Nanobody substitutions against 6-carboxy-5,6,7,8-tetrahydropterin synthase

The target is bacterial 6-carboxy-5,6,7,8-tetrahydropterin synthase.

Target sequence: MAEYKIVVEKDYLVFACGHFITYEGSCETLHGHNYRARVELEGDLDENYYVWDFVSLKRLMRRLVDEMDHRMLLPLQNPALTLREEDGHVHVLYKDRRYVFPKQDVAFLPIPNTTAEMLARYLLGRVRDELRKLGGGRLKALAVEVEESFGQSGWCRERMSD

Starting nanobody, numbered sequentially along the chain: QVQLQESGGGLVQPGGSLRLSCAASGFTDDDSAYSWVRQAPGEGREWVSSITNDGSIAYYADSVKGRFTIARDNVKNTLYLLMDSLKSDDTAVYYCARLDYSSQEFSWGQGTQVTVSS

Co-folded model of the target and the binder:
Amino acid sequence: MAEYKIVVEKDYLVFACGHFITYEGSCETLHGHNYRARVELEGDLDENYYVWDFVSLKRLMRRLVDEMDHRMLLPLQNPALTLREEDGHVHVLYKDRRYVFPKQDVAFLPIPNTTAEMLARYLLGRVRDELRKLGGGRLKALAVEVEESFGQSGWCRERMSD
Amino acid sequence: QVQLQESGGGLVQPGGSLRLSCAASGFTDDDSAYSWVRQAPGEGREWVSSITNDGSIAYYADSVKGRFTIARDNVKNTLYLLMDSLKSDDTAVYYCARLDYSSQEFSWGQGTQVTVSS
Repeated sequence: MAEYKIVVEKDYLVFACGHFITYEGSCETLHGHNYRARVELEGDLDENYYVWDFVSLKRLMRRLVDEMDHRMLLPLQNPALTLREEDGHVHVLYKDRRYVFPKQDVAFLPIPNTTAEMLARYLLGRVRDELRKLGGGRLKALAVEVEESFGQSGWCRERMSD
Repeated sequence: QVQLQESGGGLVQPGGSLRLSCAASGFTDDDSAYSWVRQAPGEGREWVSSITNDGSIAYYADSVKGRFTIARDNVKNTLYLLMDSLKSDDTAVYYCARLDYSSQEFSWGQGTQVTVSS
């Protein structure tokens, strides 16, 4: 049986962000990436022989990356960080290290670390939930790739349940 | 209109337990995350625990890990914080917070006071 997939990979699906990773008792120095997102949908064809409309998928992806673009990414679920908010500023503590950001410069993400894999998983969940609102019952699988630099990407794929 | 209402706070002795609840309404459950955040006198708000919308991933600050448990009842649209082995340092107003991913805005409840004192 034939299987069908569409892919959206566009130069404008970029979110330029600051971040750092915690790992085994250490925390990276703050730095940033020009992340790029790519999405794949697998599924059956509709009455017009599409898996999904490219125009609507591109709009969705652009909206999601724009929500993070030009923000400091903070992993709300990171057990090594203490997050506090005071007077319109977010304080991030790691042992004796402290960062303070204006609240508007921050994007909180419900993930444990801002690895490319976890960013891919976050975006995948957002795409999945939005497509379900629009009647994505013929979809069989979704995948998101987040490229943090040329040749280095995190990838997350999920099968859709009936 | 997002509405969050906390309950279950009170006065308790060190070593005691409390269960906080947060009733949520005025939204669909997708595109959000839920947190318990506390504010001690003279301090900023500190994220204590959070949970994903589907309840699959939970976070705890090191100061409460092993003593507090976050849970969400999707049927009742209610968030819980089970607090065991309470210490005087846990004295604070505890807020339920909902993060809207798209706007990056938190919705807050009015808070419930927890006082740990002998």

Every structure here is a prediction, and every binding outcome is inferred from those structures, with nothing measured.

1. Predicted binding after T52I and S102R is weaker, so the starting design remains the incumbent, the best design so far. In the binder's CDR3, S102 rests against target E67, whereas R102 lies near target R63 and R126, where like charges may repel. In CDR2, position 52 only grazes the target with either side chain. Repulsion is a plausible cause, though the two substitutions are not separated here.

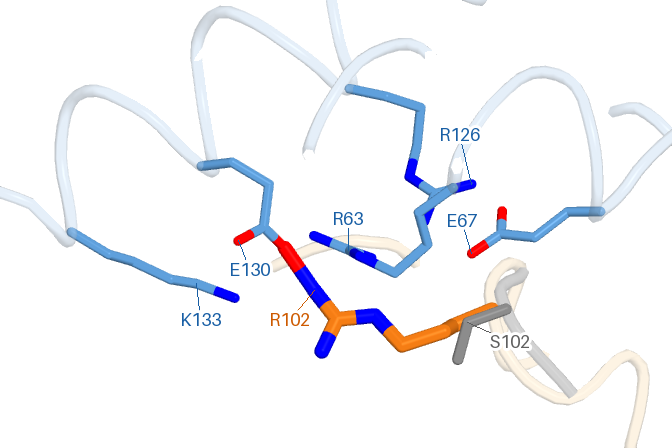
S102R is shown with the old side chain in gray, the new one in orange, and target residues including R63, E67 and R126 in blue. These views use one predicted model apiece and draw its polar contacts as dashes; only those that persist from model to model count as bonds in the text.

2. Binding by the Y101P mutant is predicted to surpass that of the incumbent, and P101 is carried forward. This CDR3 tyrosine lies against target P110, Y122 and R126, and proline keeps the contacts with P110 and Y122. Binder L99 also gains target L76, while binder I57 loses target Q77. A side chain smaller than an aromatic ring may let the loop settle more comfortably.

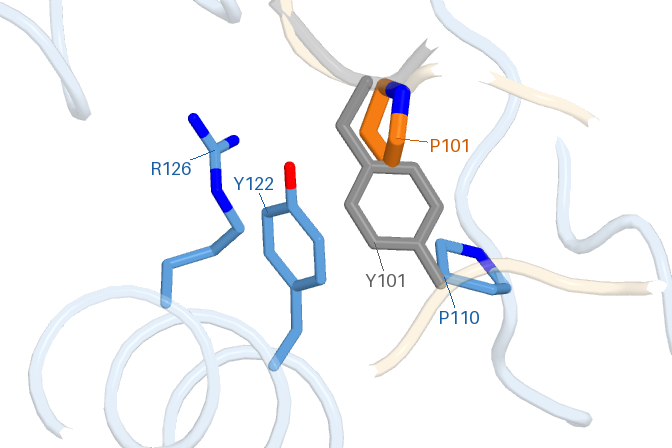
Y101P is shown beside target P110, Y122 and R126.

3. Carrying S50Q, P101W and Q104L, the binder is predicted to bind far worse than the incumbent. No reliable bound arrangement emerges, so only the old contacts can guide us. Leucine cannot make the side-chain hydrogen bond from binder Q104 to the backbone of target F108. Tryptophan may crowd target P110 and Y122, and glutamine adds bulk near target L76 and Q77. Any of these could contribute.

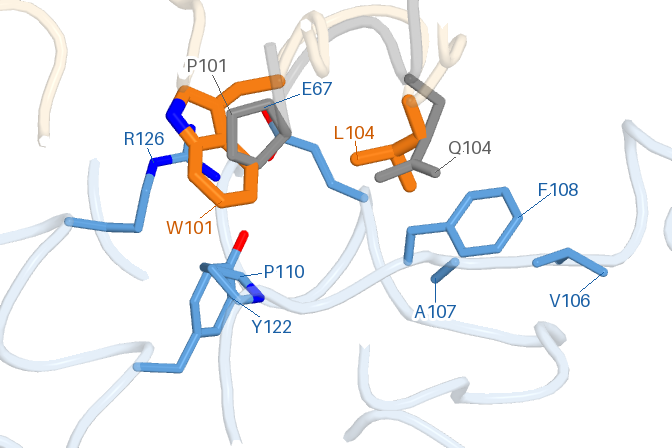
Q104L and P101W appear with target residues including A107, F108, P110 and Y122.

4. With D31F, S32Y and Q104Y, binding is expected to stay about level, and the incumbent is retained. In CDR1, D31 gives up a salt bridge to target R128 but also ends its proximity to the like-charged target D129, and neither new CDR1 ring finds a steady partner. Binder Y104 loses the hydrogen bond to target F108 while meeting target E67 and R71. Gains and losses may cancel.

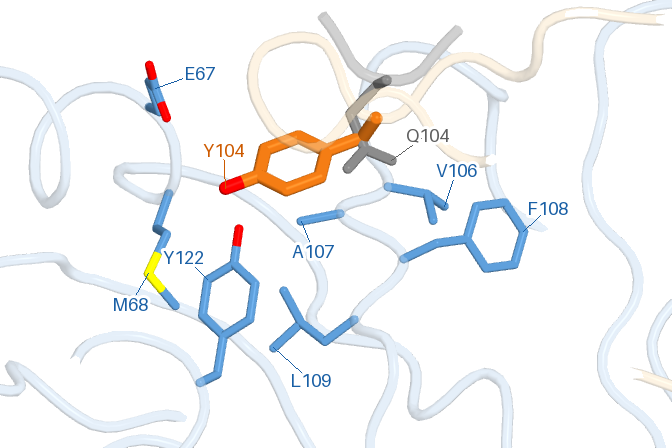
Q104Y appears among target residues including E67, A107 and F108.

5. In the S50H and P101L mutant, predicted recognition of the target is poorer than in the incumbent. Binder H50 presses against target L76, Q77 and P110, where serine made little contact, and L101 adds target R126. New polar contacts form elsewhere, but binder D31 loses its salt bridge to target R128 and binder L99 leaves target L76. Added bulk may disturb neighbouring interactions even as it creates its own.

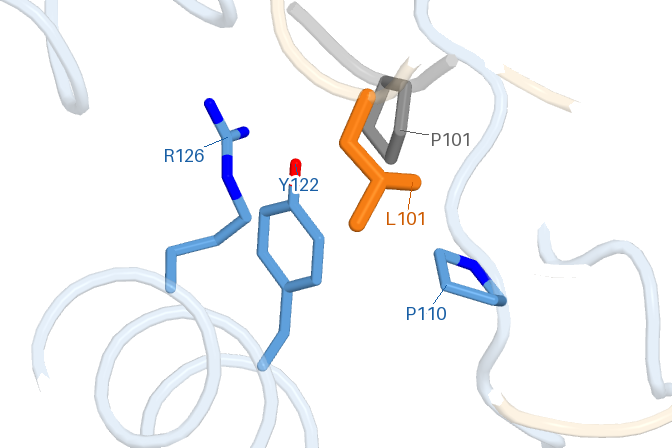
P101L is drawn with target P110, Y122 and R126.

6. Given D30L and L99I, predicted binding drops sharply, and the mutant cannot be placed on the target with confidence. In the incumbent, D30 only skims target D129, while L99 in CDR3 sits against target L76 and F108. Isoleucine is similarly hydrophobic but branches nearer the backbone, so its shape may suit this patch poorly. An effect of D30L cannot be excluded.

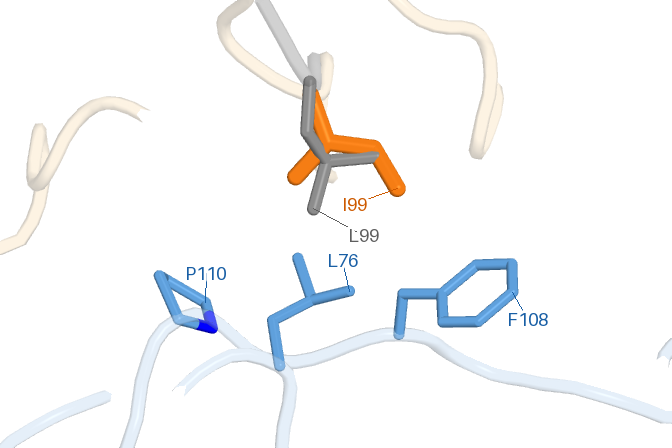
L99I is shown near target L76, F108 and P110.

7. Predicted binding after D29F, S32T and I57W is much stronger, and this mutant becomes the incumbent. In CDR2, I57 has no lasting contact, whereas W57 spans target Q77, I111, P112, M118 and R121. The broad indole ring suits these nonpolar side chains and the hydrocarbon stem of arginine. Hydrogen bonds also appear from binder S50 to target Q77 and from the binder D31 backbone to target D129. Binder positions 29 and 32 remain marginal, making W57 the likeliest contributor, although it is not tested alone.

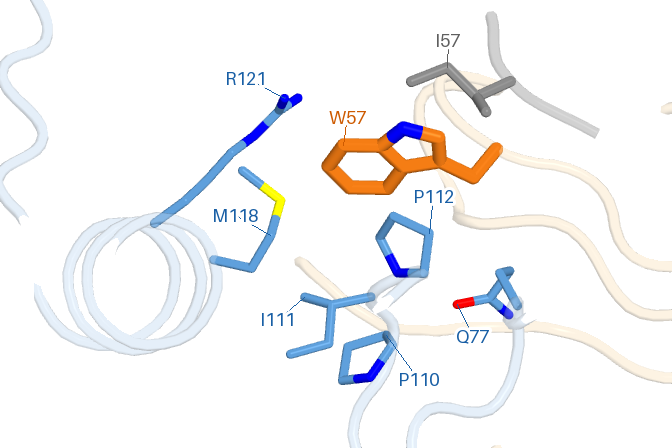
I57W is drawn with target Q77, P110, I111, P112, M118 and R121.

8. Binding by the T32Y, W57S and A58T mutant is predicted to trail that of the incumbent. Binder S57 offers a backbone hydrogen bond to target Q77 in place of the tryptophan's broad packing, and binder T52 loses target Q77 and P110. The new Y32 has no stable partner, and T58 hardly reaches the target. Uncovering the surface beneath the indole probably costs more than the hydrogen bond returns.

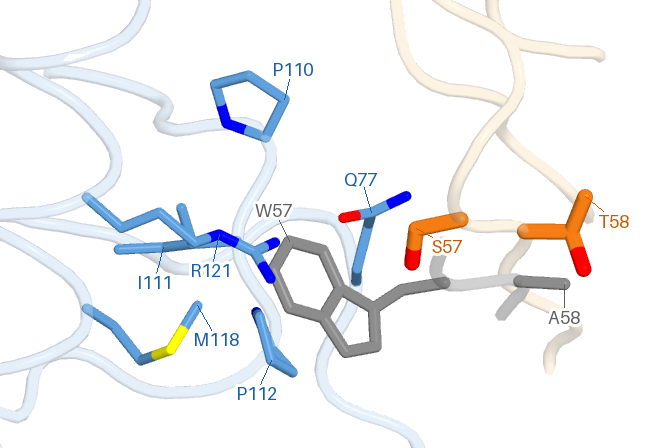
W57S and A58T appear with target residues including Q77, P112, M118 and R121.

9. Carrying F29N and S56T, the binder is predicted to bind better than the incumbent, and both substitutions are kept. Binder F29 only brushes target D129, and N29 makes no steady contact. Binder S56 hydrogen-bonds to target R121, which T56 scarcely meets. Other contacts also disappear, including the hydrogen bond from binder S102 to target R126, so the contacts do not explain this gain.

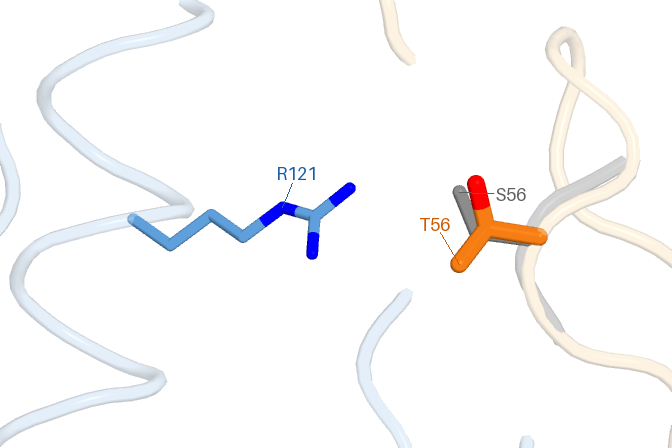
S56T is shown beside target R121.

10. With P101L alone, binding is expected to stay about level with the incumbent, which keeps its proline. Both side chains lie against target Y122 and R126, and leucine also reaches target P110 without evident benefit. Proline's rigid ring therefore seems unnecessary here. The result also points toward S50H as the liability in mutant 5, though that mutant has a different background.

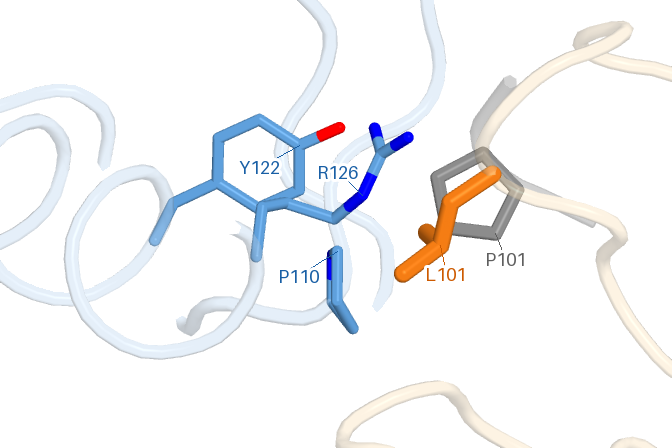
P101L appears next to target P110, Y122 and R126.

11. In the D30S, D31Y and W57T mutant, predicted recognition is poorer than in the incumbent. The CDR1 changes look useful: S30 replaces a like-charge pairing with hydrogen bonds to target R128 and D129. Binder Y31 gives up the salt bridge to target R128 but lies against target P110, Y122 and G125, hydrogen-bonding to the P110 backbone. Binder T57, however, only grazes target Q77, and the missing indole may outweigh whatever CDR1 gains.

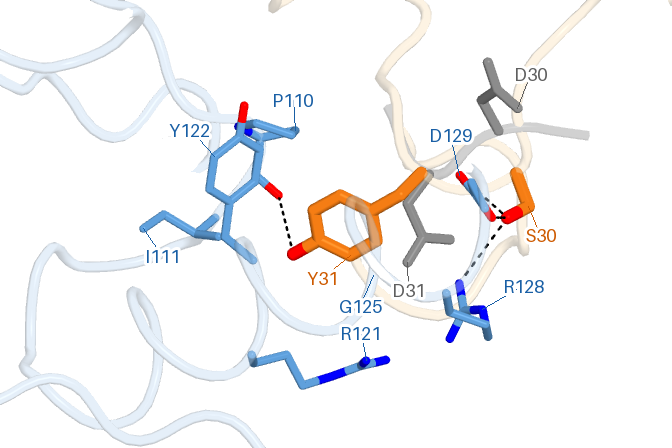
D31Y and D30S are drawn with target residues including P110, Y122, G125, R128 and D129.

12. Given T32Y and W57S, predicted binding falls far below that of the incumbent. Binder S57 holds no steady contact, Y32 only skims target R126, and T52 again loses target Q77 and P110. Binder W47 and F106 pick up target L76, apparently too little to compensate. The pattern suggests that W57 both covers its own patch and helps seat the rest of CDR2.

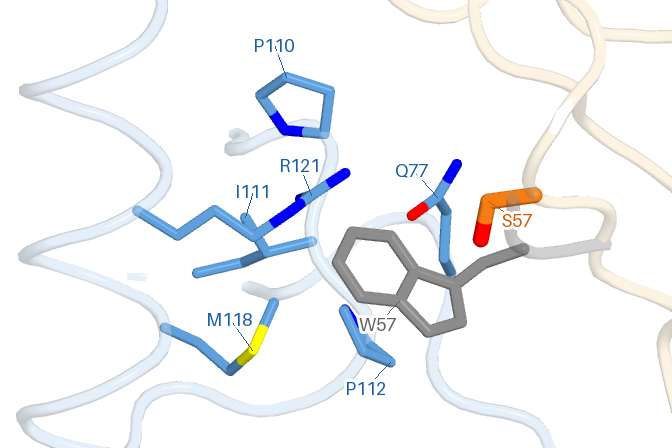
W57S is shown with target Q77, P110, I111, P112, M118 and R121.

13. Predicted binding after N29F, W57S and A58T is much weaker than the incumbent's. Binder position 29 lacks a steady partner either way, while S57 and T58 merely brush target Q77. Binder D31 also loses its links to target R128 and D129. Removal of W57 is the change shared by mutants 8, 11, 12 and 13, which strengthens the inference that this ring matters.

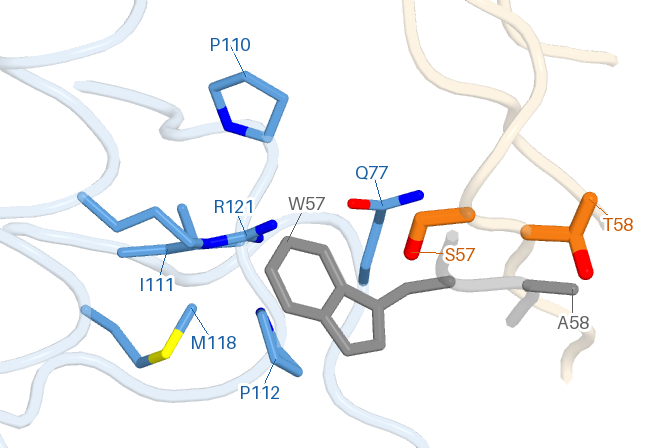
W57S and A58T are drawn near target residues including Q77, I111, M118 and R121.

14. Binding by the D54G, P101L and F106R mutant is predicted to trail the incumbent's by a wide margin. Glycine removes the salt bridge from binder D54 to target R121. Binder R106 still meets target F108 and pairs with target E85, but the binder shifts, and its framework R45 loses a backbone hydrogen bond to that same E85. Because P101L alone is about neutral, suspicion falls on D54G, F106R or both.

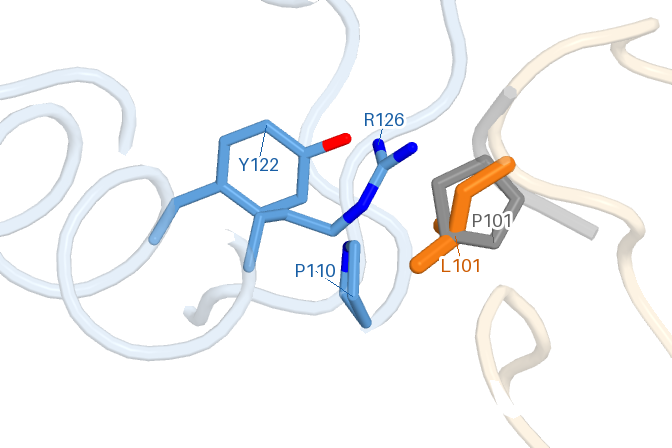
P101L is shown with target P110, Y122 and R126.

15. Carrying T52L, the binder is predicted to bind much like the incumbent, so T52 stays. Threonine sits against target Q77 and P110, whereas leucine meets them only lightly. Binder S50 loses its hydrogen bond to target Q77, and binder D31 replaces D54 as the salt-bridge partner of target R121. This exchange may explain the tolerance, and it suggests that the D54 bridge is replaceable.

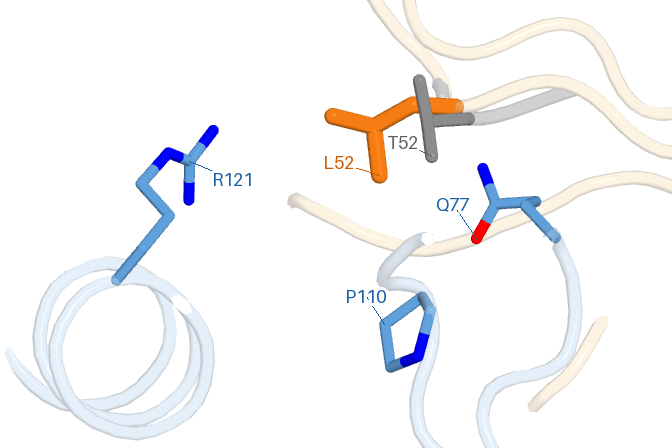
T52L is shown with target Q77, P110 and R121.

16. With I51Y and Q104Y, binding is expected to decrease greatly relative to the incumbent, and no dependable complex is predicted. Binder Q104 normally touches target A107 and hydrogen-bonds to the target F108 backbone, while I51 has almost no contact. Since Q104Y is tolerated within mutant 4, I51Y may be responsible, perhaps by distorting the base of CDR2. The backgrounds differ, however, and neither substitution is isolated.

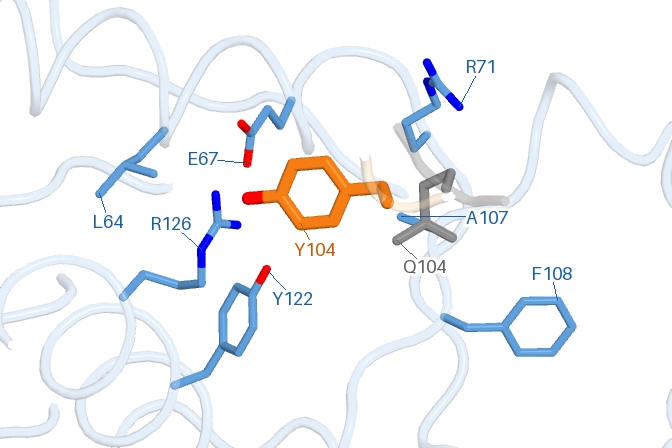
Q104Y is laid onto the incumbent's pose, with target residues including E67, R71, A107 and F108.

17. In the Y59W mutant, predicted recognition is far poorer than in the incumbent. This CDR2 tyrosine lies along target Q77, N78 and P79 and hydrogen-bonds to the backbone of target L81. Tryptophan keeps all of these and adds a hydrogen bond to the target N78 backbone, so the contacts do not account for the loss. The larger ring may fit this loop only with strain.

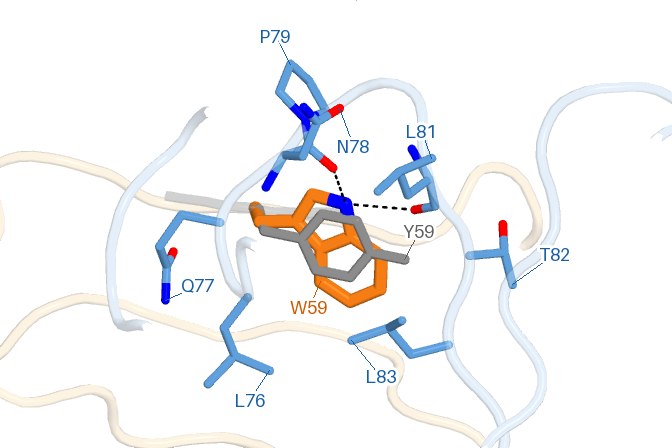
Y59W appears with target residues including Q77, N78, P79 and L81.

18. Given P101Y and F106L, predicted binding drops steeply, and the incumbent stands. Binder Y101 adds target P110, while L106 meets target L76 in place of F108. The binder shifts, and its D31 loses both the salt bridge to target R128 and the hydrogen bond to target D129. Mutant 2 already favors proline over tyrosine, and losing the aromatic ring at binder position 106 may add to the cost.

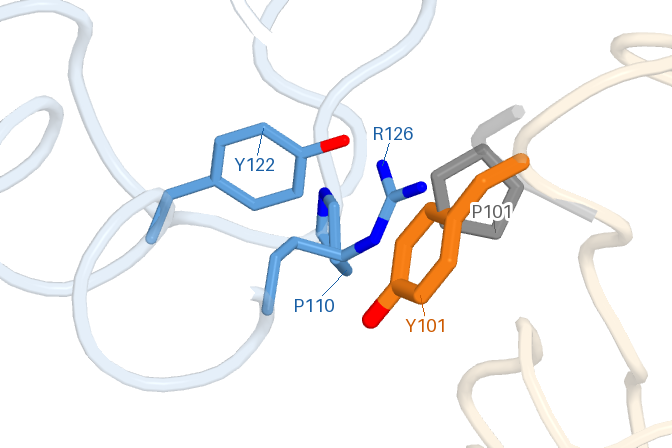
P101Y is drawn beside target P110, Y122 and R126.

The best design overall is mutant 9, which differs from the start by D29N, S32T, S56T, I57W and Y101P. It is predicted to bind far better than the start, and its interface is modelled with confidence.

Final sequence: QVQLQESGGGLVQPGGSLRLSCAASGFTNDDTAYSWVRQAPGEGREWVSSITNDGTWAYYADSVKGRFTIARDNVKNTLYLLMDSLKSDDTAVYYCARLDPSSQEFSWGQGTQVTVSS

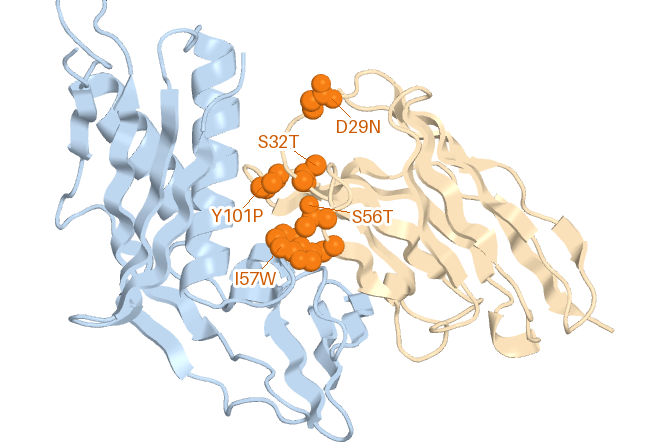
The whole final complex shows the target in pale blue and the binder in pale orange, with side chains that differ from the start as orange spheres.

The predictions favor a binder with tryptophan at 57, covering target Q77, I111, P112, M118 and R121, and tyrosine at 59, along the target loop from Q77 to L81. In CDR3 they favor proline or leucine at 101, facing target Y122 and R126, with L99, Q104 and F106 gathered around target F108. Support for those last three residues comes only from combined substitutions.

Polar contacts surround this packing. Binder D31 and D54 pair with target R128 and R121, and the small S50 hydrogen-bonds to target Q77, though each of these interactions is absent from some mutant of similar predicted strength. Framework R45, E46 and W47, never varied, hold the target strand from L83 to E85 through backbone hydrogen bonds, packing and a salt bridge.

The predictions argue directly against tryptophan at binder position 59 and tyrosine at 101, and consistently against small residues at 57. More tentatively, they disfavor bulk at 50 or 51, isoleucine at 99, arginine at 102 near the target's own arginines, and replacement of F106.